# A minibinder against methylmalonyl-CoA epimerase

The target is methylmalonyl-CoA epimerase from a candidate division TA06 bacterium. Its site spans strands bearing histidines, acidic residues and hydrophobic side chains, bordered by helices and loops with many charged groups.

Target sequence: MIREMDHIGIAVENIEKAIETYTRLFGVTVDHREELSERSLEVAFLKVGDVMLELICPTSEESIVHKFLENKGEGLHHLCFKTDNVEETVQELKNQSFRLAQMPAKGAHGRIVAFLHPRDCHGVLIELAQEA

Starting binder sequence: SDDDDDDAGSPAFRRRYRSIVRRMDRLVERLERDGLMDEEARDDIDFLYRLAGIPPRDLSDDVLDEIEDVLDDIAERAERAR

Predicted complex (target, then binder):
């Protein structure tokens, strides 16, 4: 079942400025960064205790994250929670009438991920992740 | 290569993603032009931007299917209102 938070996704306009802010705030360093040029995105990961902060930044105006920032501004994008078995968890949630924006599917690094529909979560995008 | 690109998506996925984004833009422009951007439409558009902004490493065709379903619903409502 769902017990632990895995990561917090934060949309930011300037990744260097956001890194500076959060590394200073939490006394941590950047764990790693990725550039996803096909999607016009850059991401940076900061480990704070057992939770990862995922900073998400557009690298061009063509990025959908750029459109998100124009509409909503900087801030929380999604929350990800760990589960031991994402298929079982999703089935139980569907029985409680939670809609899925994405059924369990393979994500990066061998994880299996699902997304709840934000309309059933008071506008919050919830990701569920099962580690490989 | 495209067979291994869980971070970038396949060329087919990327083409579909770009097509969906353009369709969203055209629909927003149509709703604004026709005076049909009511609160329900705005809520749906806000929802679409959030889903489409999921980092690519975690995207699958399921989320694109959901986006298209919502776009279809919005377009259908707009057509009935004309």
């Amino acid at each position: 079942m769902i017990r632990e938070m895995d990561h917090i996704g934060i949309a930011v306009e300037n990744i260097e400025k956001a890194i500076e802010t959060y590394t200073r705030l939490f006394g941590v360093t950047v764990d790693h960064r990725e550039e996803l040029s096909e999607r016009s995105l850059e991401v940076a990961f900061l480990k704070v205790g057992d939770v990862m902060l995922e900073l998400i930044c557009p690298t061009s105006e063509e990025s959908i994250v750029h459109k998100f920032l124009e509409n909503k501004g900087e801030g929380l994008h999604h929350l990800c929670f760990k589960t031991d078995n994402v298929e079982e968890t999703v089935q139980e949630l569907k029985n409680q009438s939670f809609r899925l924006a994405q059924m369990p599917a393979k994500g990066a690094h061998g994880r299996i991920v699902a997304f709840l529909h934000p309309r059933d979560c008071h506008g919050v995008l919830i990701e569920l992740a099962q580690e490989a | 290569s495209d067979d291994d690109d869980d971070d970038a998506g396949s060329p087919a996925f990327r083409r579909r993603y770009r097509s969906i984004v353009r369709r969203m833009d055209r629909l927003v422009e149509r709703l604004e032009r026709d005076g049909l951007m009511d609160e329900e439409a705005r809520d749906d558009i806000d929802f679409l931007y959030r889903l489409a902004g999921i980092p690519p490493r975690d995207l699958s065709d399921d989320v694109l299917d959901e986006i298209e379903d919502v776009l279809d619903d919005i377009a259908e409502r707009a057509e009935r209102a004309r």

The 82-residue binder meets the site with three helices and the loop between helices 2 and 3. All structures and binding effects described here are computed, not measured. Each mutant is compared with its parent, the best design at that point, and all changes are in the binder.

## Helix 3 and the binder's loops

D62A ranks better than the starting design. The aspartate in helix 3 lies against target Q102 and hydrogen-bonds to the backbone of target M103, whereas alanine only grazes target Q102 and A105. Elsewhere, binder I54 gains contact with target H78, and binder E66 with target A101. The smaller, uncharged residue may let its neighbors settle closer. This mutant becomes the parent.

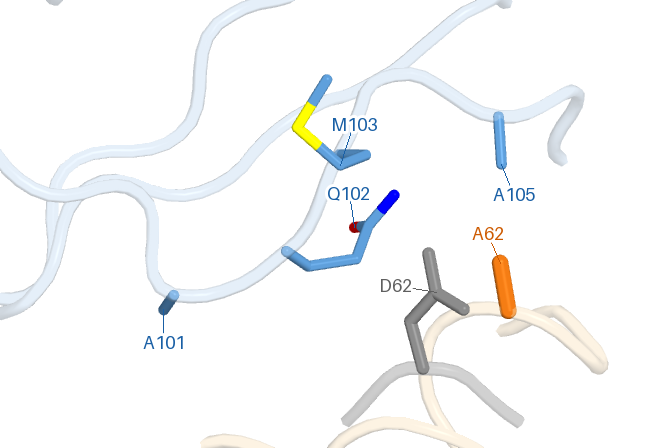
D62A near target A101, Q102, M103 and A105, with the old side chain gray, the new one orange and target residues blue. Throughout, dashed lines are the polar contacts of just the one model drawn; the discussion ignores those that don't recur across predictions.

D6N+P56N is predicted to improve binding. In the loop after helix 2, asparagine 56 keeps proline's contact with target L36 and adds a hydrogen bond to target R39. Binder N6, near the N terminus, just brushes target A108. The new bond may help, though neither change is tested alone. Both are kept, despite the loss of a salt bridge between binder R57 and target D6.

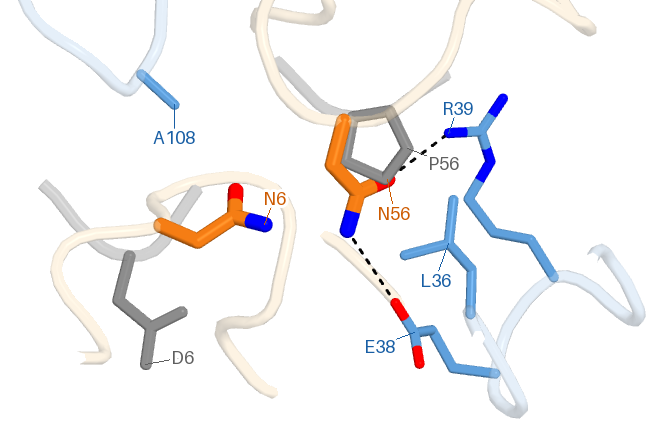
P56N and D6N with target L36, E38, R39 and A108.

The calculation disfavors P55E. This loop proline rests on target V43, E54 and I56. Glutamate hydrogen-bonds to target H7 and H78, but brings its charge close to target E54 and E127. Repulsion and lost nonpolar contact probably outweigh the new bonds, and the parent stands.

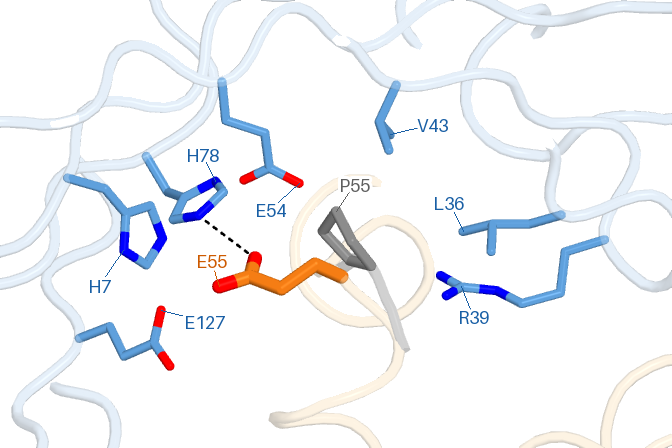
P55E among target H7, V43, E54, H78 and E127.

P55Q+D58P ranks far worse. Glutamine gives up proline's contacts for target R39 and M103. In the same loop, binder D58 forms a salt bridge with target R111 and touches target V113 and E127, while its proline replacement finds no lasting partner. The binder shifts as a whole, suggesting that one or both original residues help to seat it.

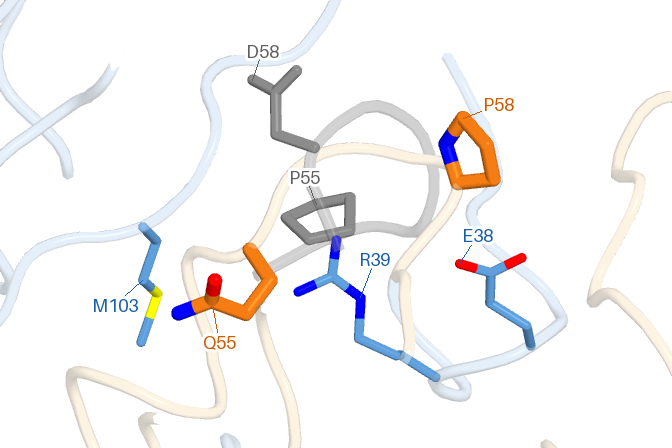
P55Q and D58P with target E38, R39 and M103, the old binder superimposed on the new pose.

A8D+R57Y is strongly disfavored. Position 8, in the N-terminal loop, makes no stable contact in either form. Tyrosine 57 retains the backbone hydrogen bond to target A108 but loses arginine's packing against target H109 and R111. That loss is the more visible explanation, although the aspartate may also contribute.

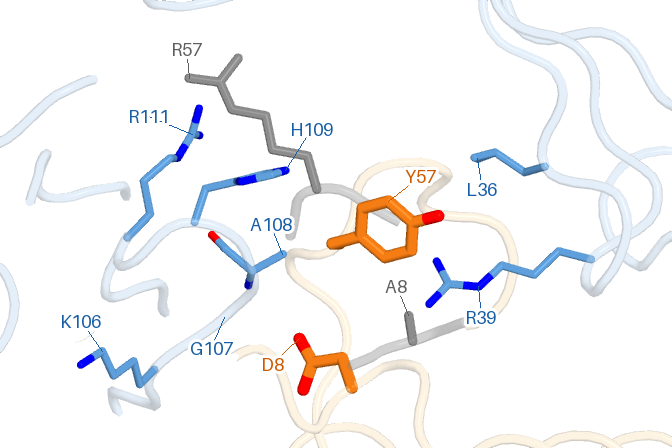
R57Y and A8D with target A108, H109 and R111.

## Helix 2 and the adjoining loop

D3A+F47L is favored by the calculation. Position 3 has no persistent target contact before or after. In helix 2, leucine touches the same target residues as phenylalanine, A101, H117 and P118, so these contacts do not explain the gain. A subtle repositioning may, since salt bridges form from binder D43 to target R119 and from binder R57 to target D6. Both changes carry forward.

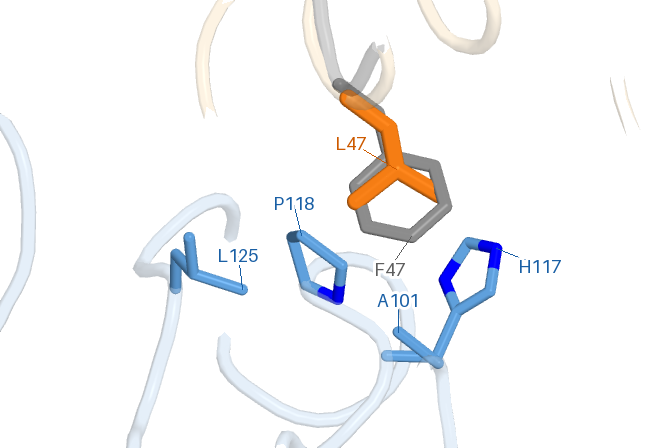
F47L beside target A101, H117, P118 and L125.

E40L+R57Y is predicted to impair binding severely. Leucine 40 removes only a marginal contact between helix 2 and target R119. Tyrosine 57 leans on target F45 and H109, but forfeits arginine's salt bridge to target D6, hydrogen bond to target H7 and packing against target R111. A large setback alongside different partner changes points toward R57Y, without isolating it.

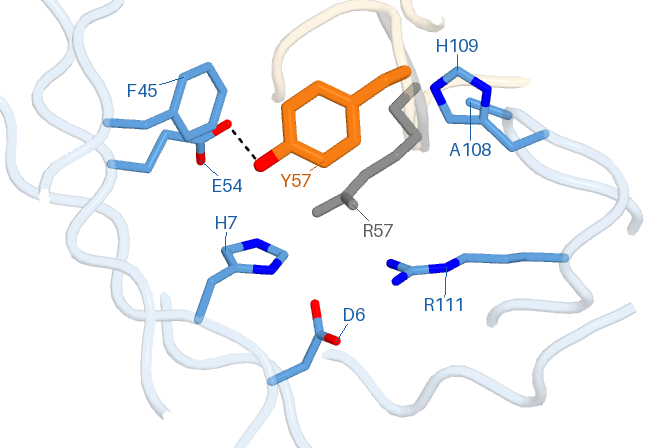
R57Y with target D6, H7, F45, A108, H109 and R111.

D5G+E40D leaves the ranking essentially unchanged. Glycine removes a hydrogen bond from the N-terminal loop to the backbone of target H109, and the shorter acid at position 40 no longer skims target R119. Both contacts appear dispensable, and the parent is retained.

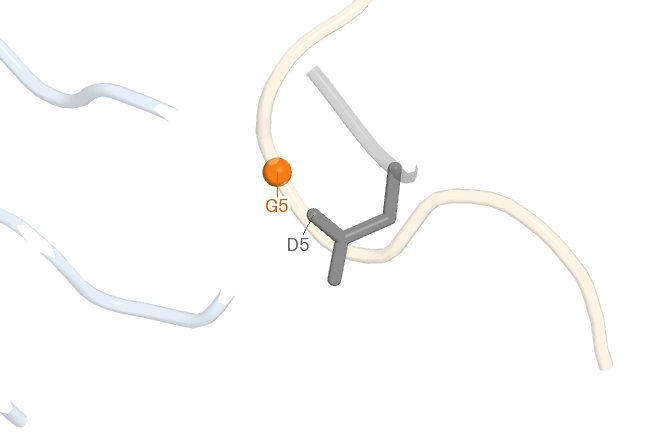
D5G, with the old binder overlaid on the new pose and no target residue near enough to draw.

A52L+V63I ranks worse. Each larger side chain keeps its packing partner: target I64 for position 52 in helix 2, and target Q102 for position 63 in helix 3. However, the backbone at 52 loses its hydrogen bond to target R39, and binder R50 trades bonds to the target backbone at L76 and H77 for one at G123. Added bulk may nudge helix 2 out of place.

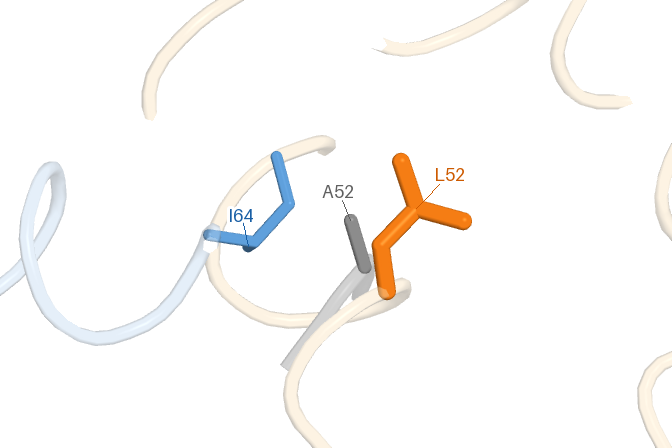
A52L against target I64.

G53A+I54E ranks far below the parent. Glycine at the end of helix 2 lightly touches several target residues, including V65 and H77, and the following isoleucine lies against target H78 and F115. The mutant cannot be placed reliably, so its contacts are unknown. Crowding at 53 and burial of a charge at 54 are both plausible causes.

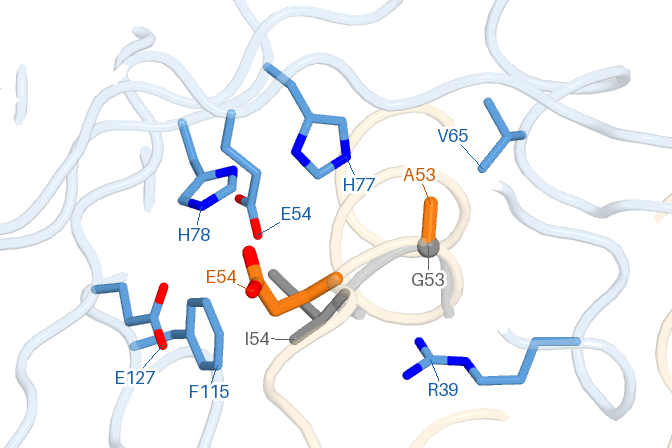
I54E and G53A with target R39, V65, H77, H78 and F115.

## Helix 1 and the central loop

R14L+D43E+L59M is predicted to improve binding. In helix 1, leucine 14 gives up a salt bridge with target E38 but packs against both E38 and neighboring R39. Glutamate 43 preserves the salt bridge from helix 2 to target R119, and methionine 59 preserves the loop's contact with target R39. Removing a positive charge near that arginine may help, but the credit cannot be divided. All three changes enter the parent.

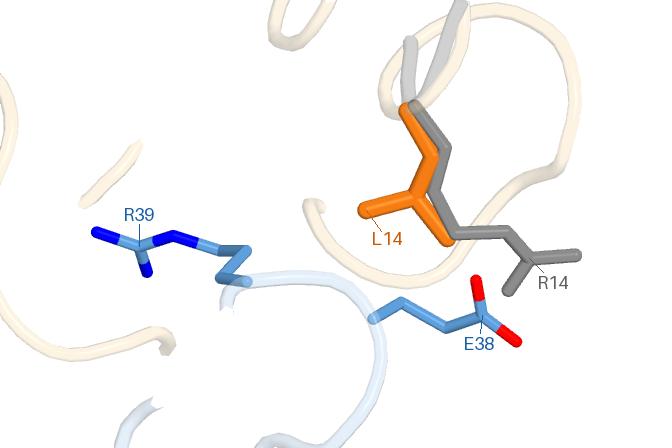
R14L beside target E38 and R39.

D58S+E66A ranks about level with the parent and is not adopted. Serine replaces the salt bridge to target R111 with hydrogen bonds to target R111 and E127, while position 66 in helix 3 switches from target A101 to Q102. Relief of repulsion from target E127 may offset the lost ion pair.

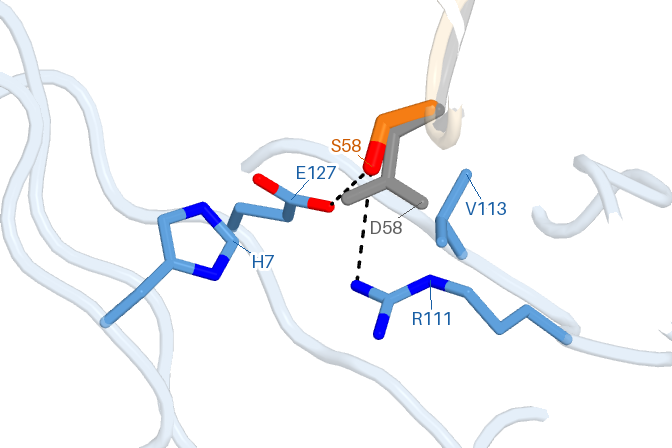
D58S among target H7, R111, V113 and E127.

The calculation disfavors N56P+R57E. Restoring proline removes the hydrogen bond to target R39. Glutamate 57 keeps the backbone bond to target A108 and still touches target R111, but loses the salt bridges to target D6 and E54 and the hydrogen bond to target H7. Those acids seem to suit a positive partner, even with target R111 nearby, though either change could be responsible.

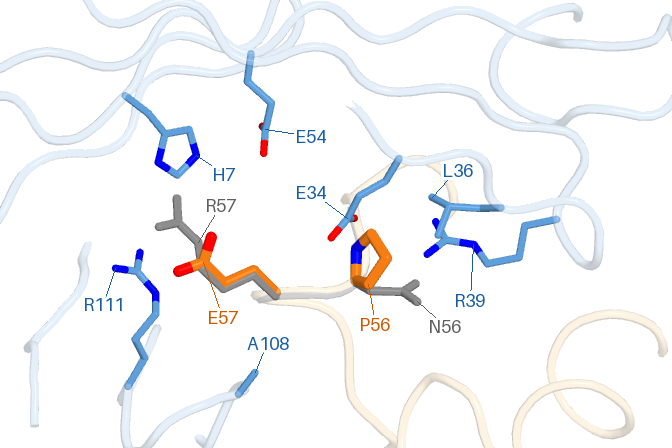
R57E and N56P with target H7, L36, R39, E54, A108 and R111.

## Around target I64 and the strands

M24I+A41M makes no appreciable difference to the ranking. Isoleucine in helix 1 engages target I64 more fully than methionine does, but binder V21 loses its contact there, so one contact may simply replace another. Position 41 in helix 2 has no consistent partner either way. Neither change is kept.

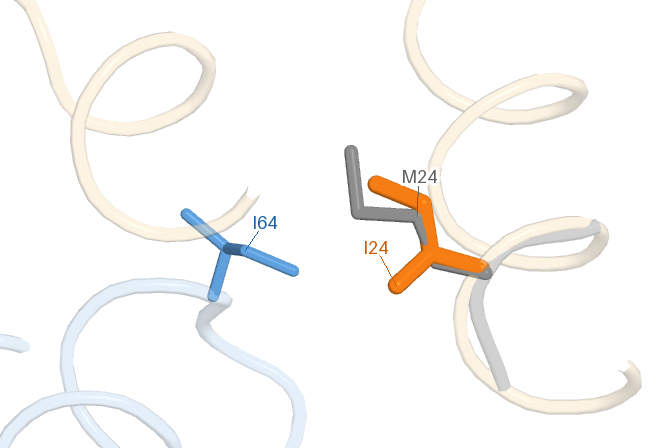
M24I next to target I64.

L51V+A52E is predicted to impair binding greatly. In helix 2, valine still meets target F115 and L125, and glutamate still meets target I64. Yet the binder shifts, breaking the salt bridge from its R18 to target E38 and the bond from its R50 to the backbone of target L76. A long, charged residue probably sits poorly against isoleucine, and the shorter side chain at 51 may add to the disturbance.

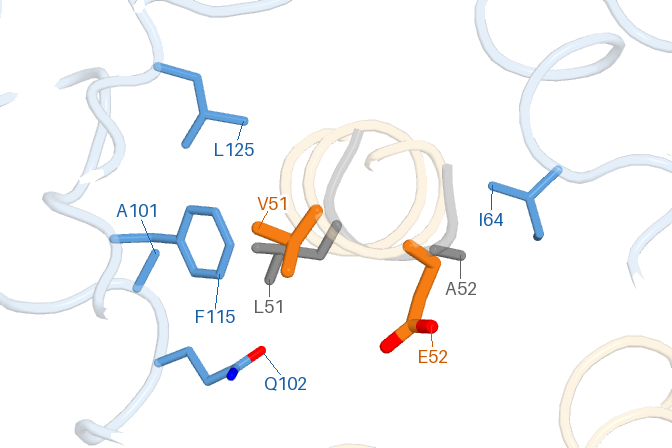
L51V and A52E with target I64, F115 and L125.

A52S ranks about the same as the parent, which stays in place. Like alanine, serine touches target I64 and allows the backbone hydrogen bond to target R39. Read alongside the leucine and glutamate mutants, this suggests that small size matters more here than a strictly nonpolar side chain.

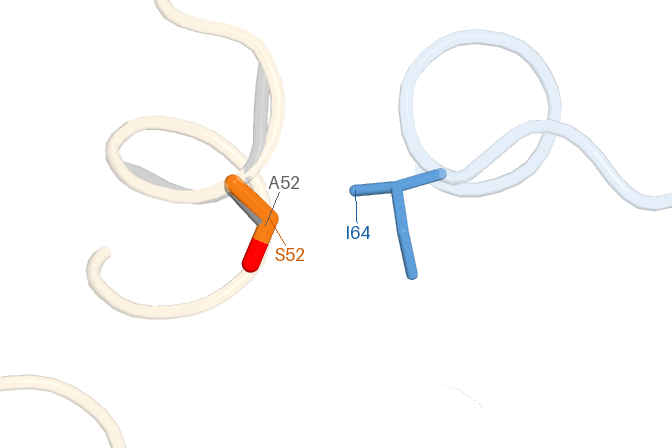
A52S beside target I64.

D58W is heavily disfavored. Tryptophan loses the salt bridge to target R111 and the packing against target V113 and E127, making only a backbone hydrogen bond to target A108. The effect reaches helix 2, where binder R50 loses its bonds to target L76 and H77, and binder A52 its bond to target R39. The ring is probably too large for a space that accepts aspartate or serine.

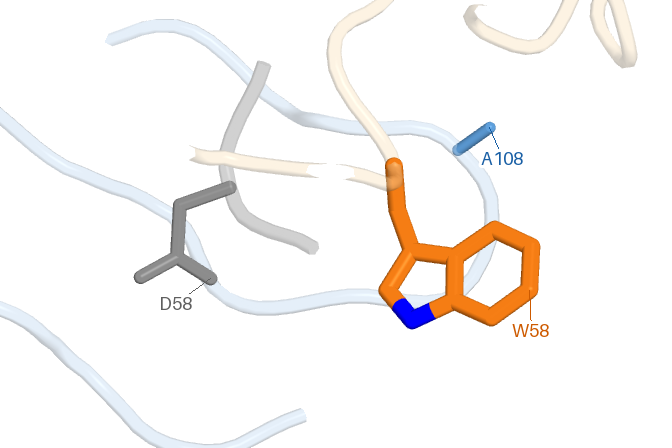
D58W near target A108, with the old binder superimposed on the new pose.

## The whole interface

The best design is the R14L+D43E+L59M mutant, which also inherits D3A, D6N, F47L, P56N and D62A. It ranks far better than the start, and its interface is predicted with confidence.

Final binder sequence: SDADDNDAGSPAFLRRYRSIVRRMDRLVERLERDGLMDEEAREDIDLLYRLAGIPNRDMSDAVLDEIEDVLDDIAERAERAR

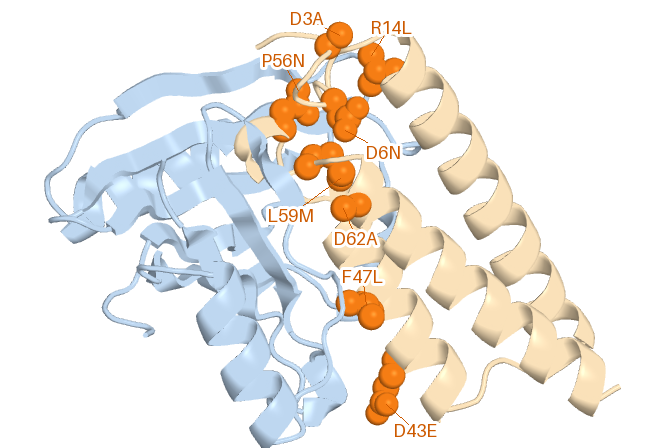
The final complex, with the target pale blue, the binder pale orange and side chains that differ from the start as orange spheres.

The predictions favor a binder anchored by helix 2 and the loop after it. Hydrophobic binder residues L47, L51 and I54 cover the target surface around F115, P118 and L125, while binder P55 rests on target V43 and I56. Binder R50 bonds to the target backbone, and binder R57 reaches target D6, H7 and E54. At the edges, binder R18, D25 and E43 pair with target E38, K67 and R119, respectively.

The favored designs also surround target R39 with uncharged side chains at binder positions 14, 56 and 59, and keep several others small: alanine or serine at 52, glycine at 53, aspartate or serine at 58, and alanine at 62. The calculations argue against an acid at 55 and a bulky ring at 58. With less certainty, because these changes come in pairs, they also argue against large residues at 52, an acid at 54, and tyrosine or glutamate at 57.